Researcher: Which surface of the target does this binder cover?

Modeller: It covers a largely nonpolar patch of strands and loops, with some acidic residues at its edge, on the flagellar assembly factor FliW from Nocardioidaceae. All the structures and binding effects here are computed predictions, not measurements.

Researcher: The target sequence is: MDIPVIELAHPMPGFPADERFALVRLDDTGVLHGFRSLDSDDLQFVVVPPAPFYPDYAPEIADDVADELGISSDSADDVLVLLVVRAGATLADTTVNLRAPLVVNPATRRASQVILDDVALPLAAPLVA

The starting minibinder, 63 residues long, is: SLTEPEKLTAYIEEMQEDGPDHPDWETLGRRFLALAAFYKRQGKADEELDRLVDRFAELFANS

Computed backbone of the complex, before any changes:
Amino acid sequence: MDIPVIELAHPMPGFPADERFALVRLDDTGVLHGFRSLDSDDLQFVVVPPAPFYPDYAPEIADDVADELGISSDSADDVLVLLVVRAGATLADTTVNLRAPLVVNPATRRASQVILDDVALPLAAPLVA
Amino acid sequence: SLTEPEKLTAYIEEMQEDGPDHPDWETLGRRFLALAAFYKRQGKADEELDRLVDRFAELFANS
Repeated sequence: MDIPVIELAHPMPGFPADERFALVRLDDTGVLHGFRSLDSDDLQFVVVPPAPFYPDYAPEIADDVADELGISSDSADDVLVLLVVRAGATLADTTVNLRAPLVVNPATRRASQVILDDVALPLAAPLVA
Repeated sequence: SLTEPEKLTAYIEEMQEDGPDHPDWETLGRRFLALAAFYKRQGKADEELDRLVDRFAELFANS
């Protein structure tokens, strides 16, 4: 799915000046997306859906976050939950942060990286088993 | 297709051609790694995928 302009409700950690991003499909399978800053020329993240990697991952989105992103009961099924890829030196060292998903509402074009309360969720979960 | 070695090869060839000073170097590497991980999770590990992962690792050893 491509979304030309997404407005962040809260900045990404480390990038306080980047408020607008595009979501861009990078492959035909729909697994790989770019989350590219429209405010900085060289800032982009690679994001993946959780299901192919962690099929039991089902984060609860707090009511206040849902309100900020304009998520209603009618639109909840269309919300994207995406994981930011951190490349390691090897495939085995490449990880995602299961405690901090990027939540995108395509209907409102709003997004936020959400810090979850479940401290059992790993900050650096491997993409390969 | 979901397991096309052609996409993974294209990332490696672009990285080799442009070199580590190219502004897209890091994002190409992330794309390769994420896509390779997806194919391994799908149970599609084969000799060609392993060779491509080894070629990728050689780029980082030389960069």

Consider L33->V, in the binder's second helix. Does it raise, lower or preserve binding?

Modeller: It lowers predicted binding sharply. The binder's L33 rests against target A87 and L91, and with valine no reliable bound arrangement emerges. Valine is shorter and branches next to the backbone, so it may fit this spot poorly or unsettle the helix. Leucine stays.

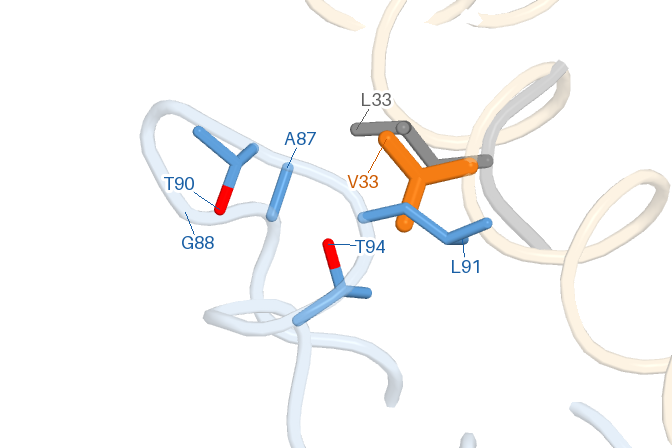
L33->V is laid onto the earlier pose, with the old side chain gray, the new one orange, and target A87, L91 and T94 blue. The close-ups each come from a single predicted structure, whose polar contacts are dashed; the description keeps to bonds found in a majority of the models.

Researcher: Compared with the running best, does R30->A improve binding?

Modeller: Yes, predicted binding improves. Arginine at this second-helix position lies against target V46 and A87. Alanine keeps only the V46 contact, and the binder's R31 also loses its hydrogen bond to target Q44. The gain despite these losses suggests that a small nonpolar group suits this hydrophobic spot better than a long charged one. A30 is carried forward.

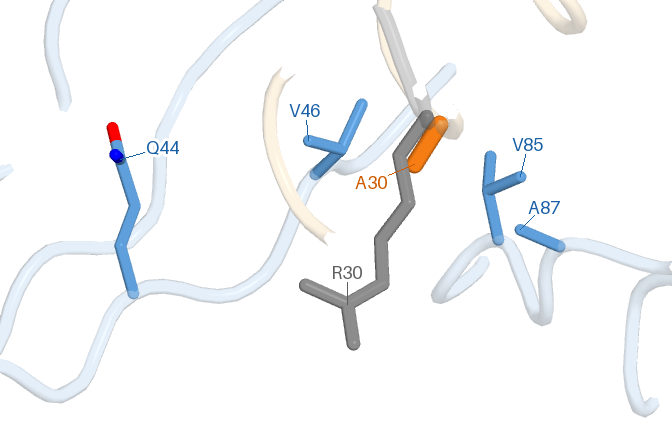
R30->A is shown beside target Q44, V46, V85 and A87.

Researcher: Does the E14->A variant bind less well than the running best?

Modeller: No, it is predicted to bind better. Neither residue at this first-helix position keeps contact with the target. Elsewhere, binder R31 regains its hydrogen bond to target Q44, while binder L35 eases off target L32. The benefit is presumably indirect, perhaps from alanine's preference for helices. A14 is kept.

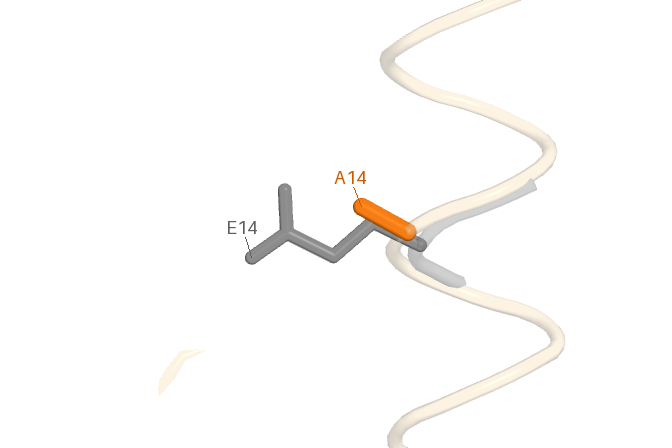
E14->A is shown with no target residue near enough to draw.

Researcher: Take V53->E, in the third helix. Is binding raised, lowered or preserved?

Modeller: It is roughly preserved in the prediction. The binder's valine sits against target L91, which glutamate only grazes. Binder A36 also loses its contact with L91, and binder E4 comes near the like charges of target D27 and D28. These shifts look unfavorable, so the contacts do not explain the tolerance. The running best keeps valine.

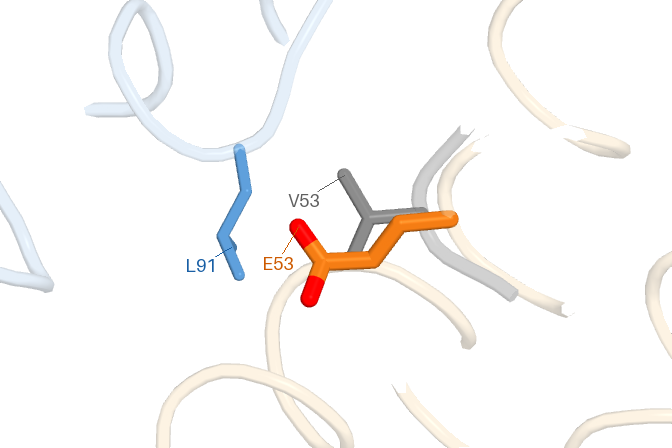
V53->E is shown next to target L91.

Researcher: Do L35->D and R41->L together improve on the running best?

Modeller: No, predicted binding declines steeply, and the variant has no dependable placement. In the second helix, binder L35 brushes target D27 and L32, while binder R41 lies on target F53 and hydrogen-bonds to the backbone of F53 and L127. Leucine's side chain cannot make those bonds, and aspartate could be repelled by D27. Either change may be responsible, and both are dropped.

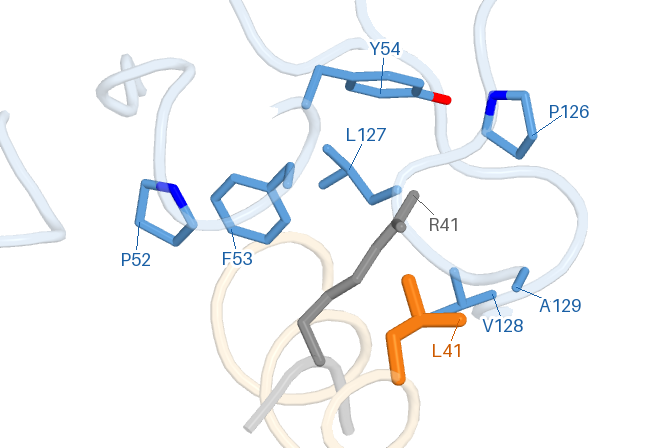
R41->L is laid onto the earlier pose near target F53, Y54, L127 and V128.

Researcher: Does the variant with R31->T and A37->M bind less well?

Modeller: Yes, far less well by prediction, with no convincing complex. The binder's R31 stretches across target L26 and L32 and bonds to Q44, and its A37 sits against target L127. Threonine probably lacks the reach, while methionine may crowd a close fit, but their effects cannot be separated. Neither second-helix change is kept.

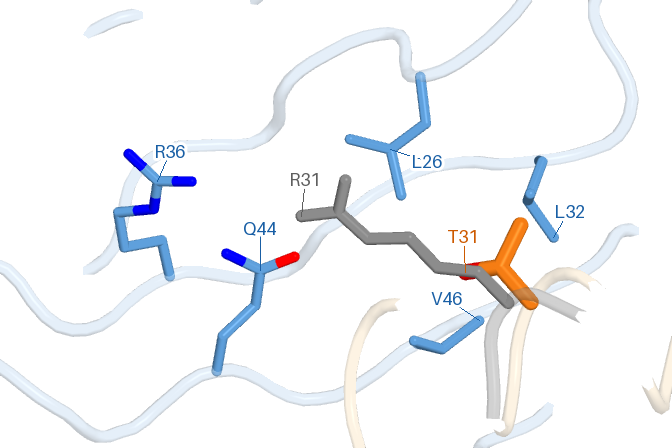
R31->T is laid onto the earlier pose among target L26, L32, R36 and Q44.

Researcher: Consider K40->F with R41->I, further along that helix. Does binding rise, fall or hold?

Modeller: It is predicted to fall a long way. Before, binder K40 touches target L91 and V128, and R41 bonds to the target backbone. The variant docks differently, with F40 on target L26 and L32, and I41 on target V46, V85 and A87. Trading directional bonds for greasy side chains may remove what positions the helix, though R41 is again not changed alone. The pair is discarded.

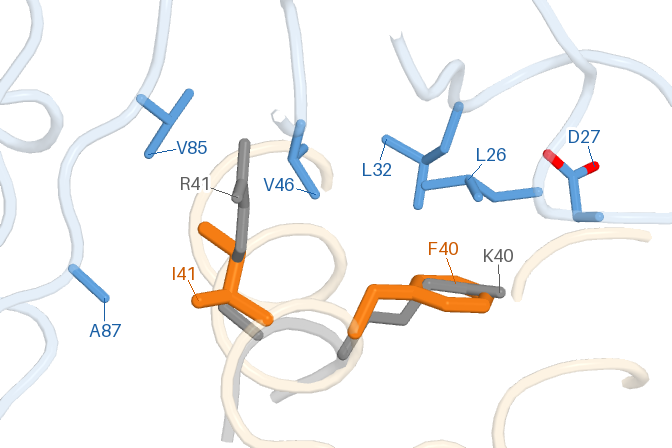
K40->F and R41->I are shown near target L26, L32, V46, V85 and A87, with the old binder laid onto the new pose.

Researcher: Against the running best, does F38->V improve binding?

Modeller: No, modelled binding declines greatly. This second-helix ring spans target T29, V31, P52 and F53, whereas valine reaches only V31 and F53. A new contact between binder A34 and target L32 does not compensate. These target loops seem to need a broad side chain, so F38 stays.

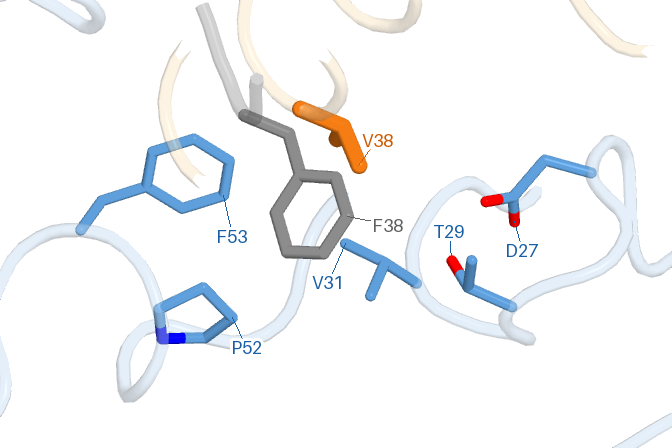
F38->V is shown with target T29, V31, P52 and F53.

Researcher: Does F60->I bind less well than the running best?

Modeller: No, it is expected to bind better. Phenylalanine at this third-helix position has no lasting target contact, but isoleucine settles against target A89. Its compact, branched shape may meet that small nonpolar loop residue more easily than a flat ring does. I60 joins the running best.

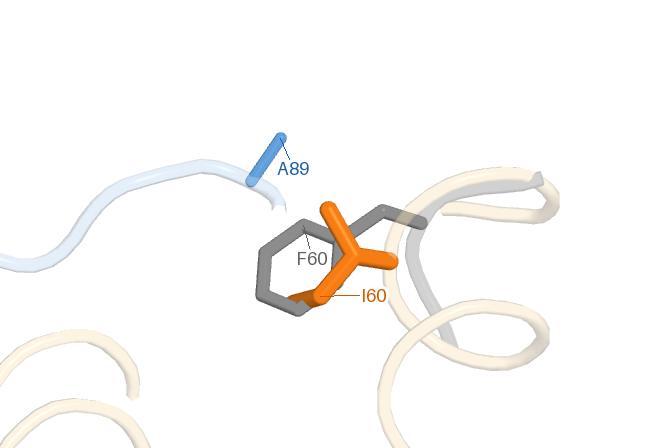
F60->I is shown beside target A89.

Researcher: Consider V53->L. Does it raise, lower or preserve binding?

Modeller: It leaves predicted binding about the same. Leucine meets target L91 as valine does. Binder E4 gains a hydrogen bond to the backbone of target D28 but approaches the negative charges of D27 and D28, while binder R31 is no longer near the positive target R36. With glutamate also tolerated, binder position 53 appears undemanding. Valine remains.

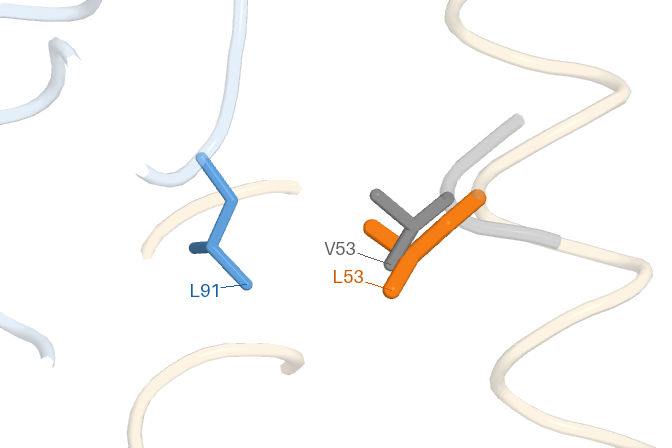
V53->L is shown next to target L91.

Researcher: Does F56->A improve binding over the running best?

Modeller: No, computed binding declines. The binder's F56, in the third helix, only skims target A89. Alanine loses that touch, although binder A34 gains contact with target V85. So faint a contact hardly explains the decline, and the ring may instead support the binder's own fold. F56 is retained.

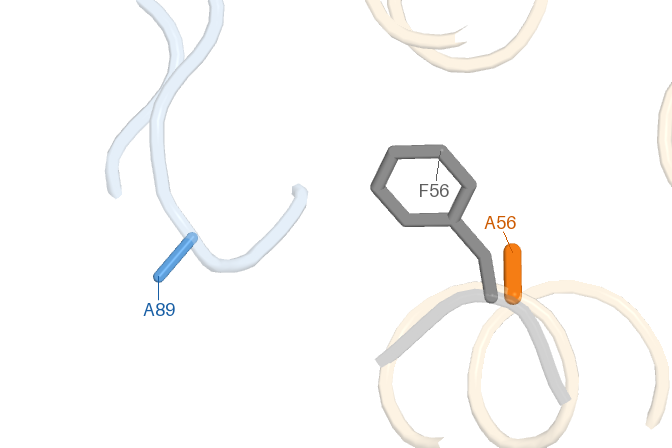
F56->A is shown near target A89.

Researcher: Does the variant with L49->Y and A57->E bind less well?

Modeller: No, the prediction is that it binds better. Both changes are in the third helix. Binder L49 has no stable target contact, and tyrosine just reaches target L91. Binder A57 grazes target A89, whereas glutamate lies along target T90 and hydrogen-bonds to the backbone of L91. Meanwhile, binder K40 loses its contact with L91. A carboxylate pairing with a backbone amide is a plausible source of the gain, but neither change is tested alone. Both are carried forward.

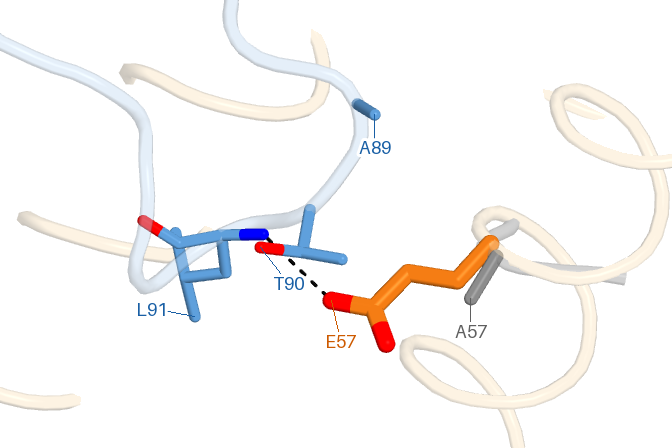
A57->E is shown with target A89, T90 and L91.

Researcher: Take A34->L, in the second helix. Does binding rise, fall or hold?

Modeller: It falls heavily in the prediction. The binder's alanine is lightly ringed by target L32, V46, V48, F53, V85 and L127. That might look like a hydrophobic pocket waiting to be filled, yet leucine yields no trustworthy pose. There is probably too little room, so a larger group would prop the helix off the surface. A34 stays.

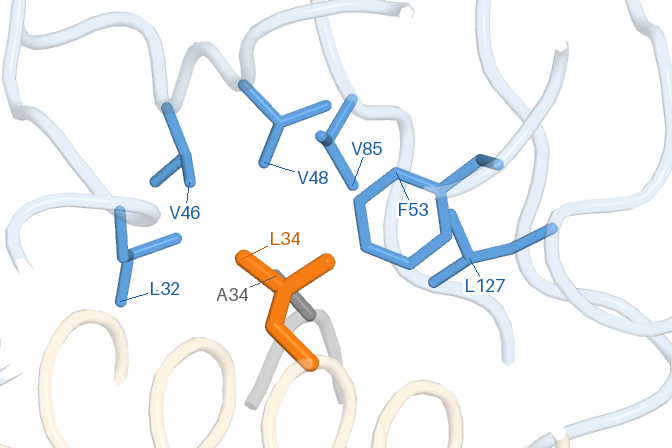
A34->L is laid onto the earlier pose among target L32, V46, V48, F53, V85 and L127.

Researcher: On the present running best, does L33->V improve binding?

Modeller: No, predicted binding again declines sharply. This time valine has a bound pose and touches target A87, L91 and T94, just as leucine does. The contacts do not explain the loss, which may lie in how snugly they fit or in helix stability. The change is dropped.

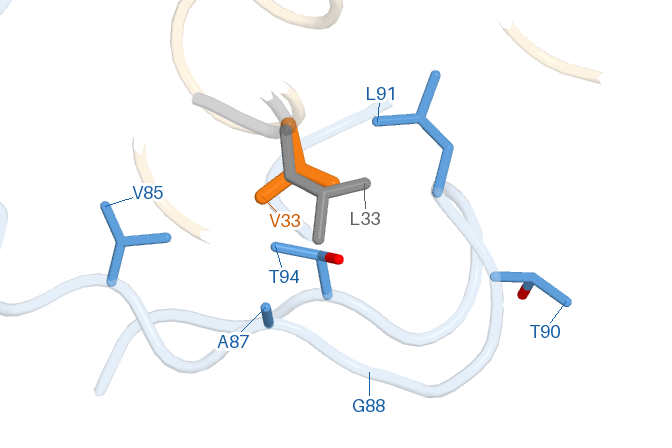
L33->V is shown with target V85, A87, L91 and T94.

Researcher: Does L33->I bind less well than the running best?

Modeller: Yes, it is modelled to bind far less well. Isoleucine also keeps the contacts with target A87, L91 and T94, and it matches leucine in size, so lost bulk cannot be the whole story. Both valine and isoleucine branch at the beta carbon, which suggests that this shape suits the helix or the site poorly. L33 remains.

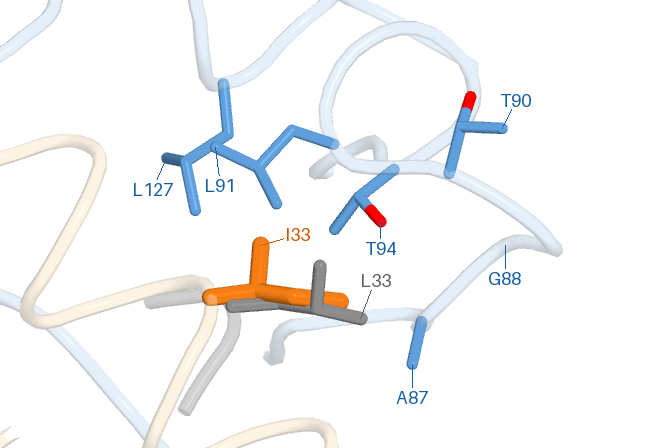
L33->I is shown with target A87, L91, T94 and L127.

Researcher: Consider P23->V. Does it raise, lower or preserve binding?

Modeller: It lowers predicted binding greatly. The binder's P23, in the loop before the second helix, leans on target D42, and the valine variant cannot be placed with confidence. Proline restricts the backbone, so it may shape that loop as well as supply a contact. Proline is kept.

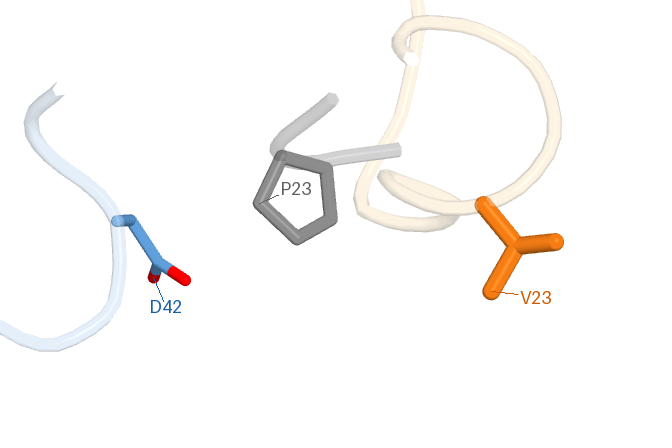
P23->V is laid onto the earlier pose beside target D42.

Researcher: Which design is best overall?

Modeller: It carries E14->A, R30->A, L49->Y, A57->E and F60->I, and is predicted to bind far better than the start. Its sequence is: SLTEPEKLTAYIEAMQEDGPDHPDWETLGARFLALAAFYKRQGKADEEYDRLVDRFEELIANS

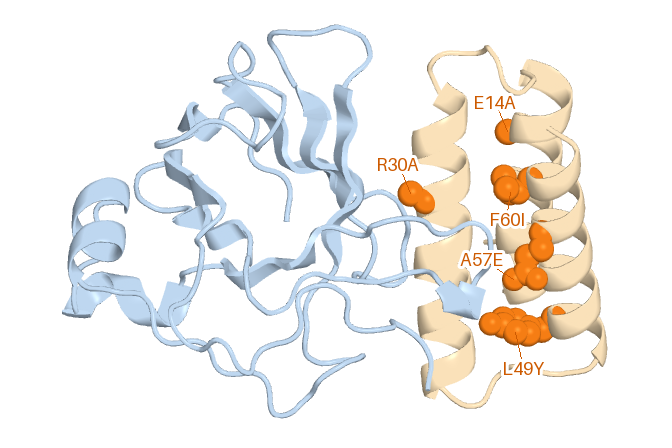
The final complex is shown with the target pale blue, the binder pale orange, and side chains that differ from the start as orange spheres.

Researcher: What does this target want from a binder?

Modeller: The predictions favor an interface carried by the second helix, with side chains sized to each spot. Small A30 and A34 face the target's nonpolar strands, L33 meets target A87, L91 and T94, and the broad ring of F38 covers the target loops around V31 and F53. The favored design also keeps R31 bonded to target Q44, A37 against target L127 and R41 bonded to the target backbone, though the evidence for those comes from paired changes.

In the third helix, the predictions favor I60 against target A89, a retained F56, and Y49 together with an E57 that reaches the backbone of target L91. Binder position 53 is permissive, while A14 and the loop's P23 are preferred. The predictions argue against arginine at binder position 30, beta branching at 33, bulk at 34, a small residue at 38, and combinations that remove the hydrogen-bonding arginines.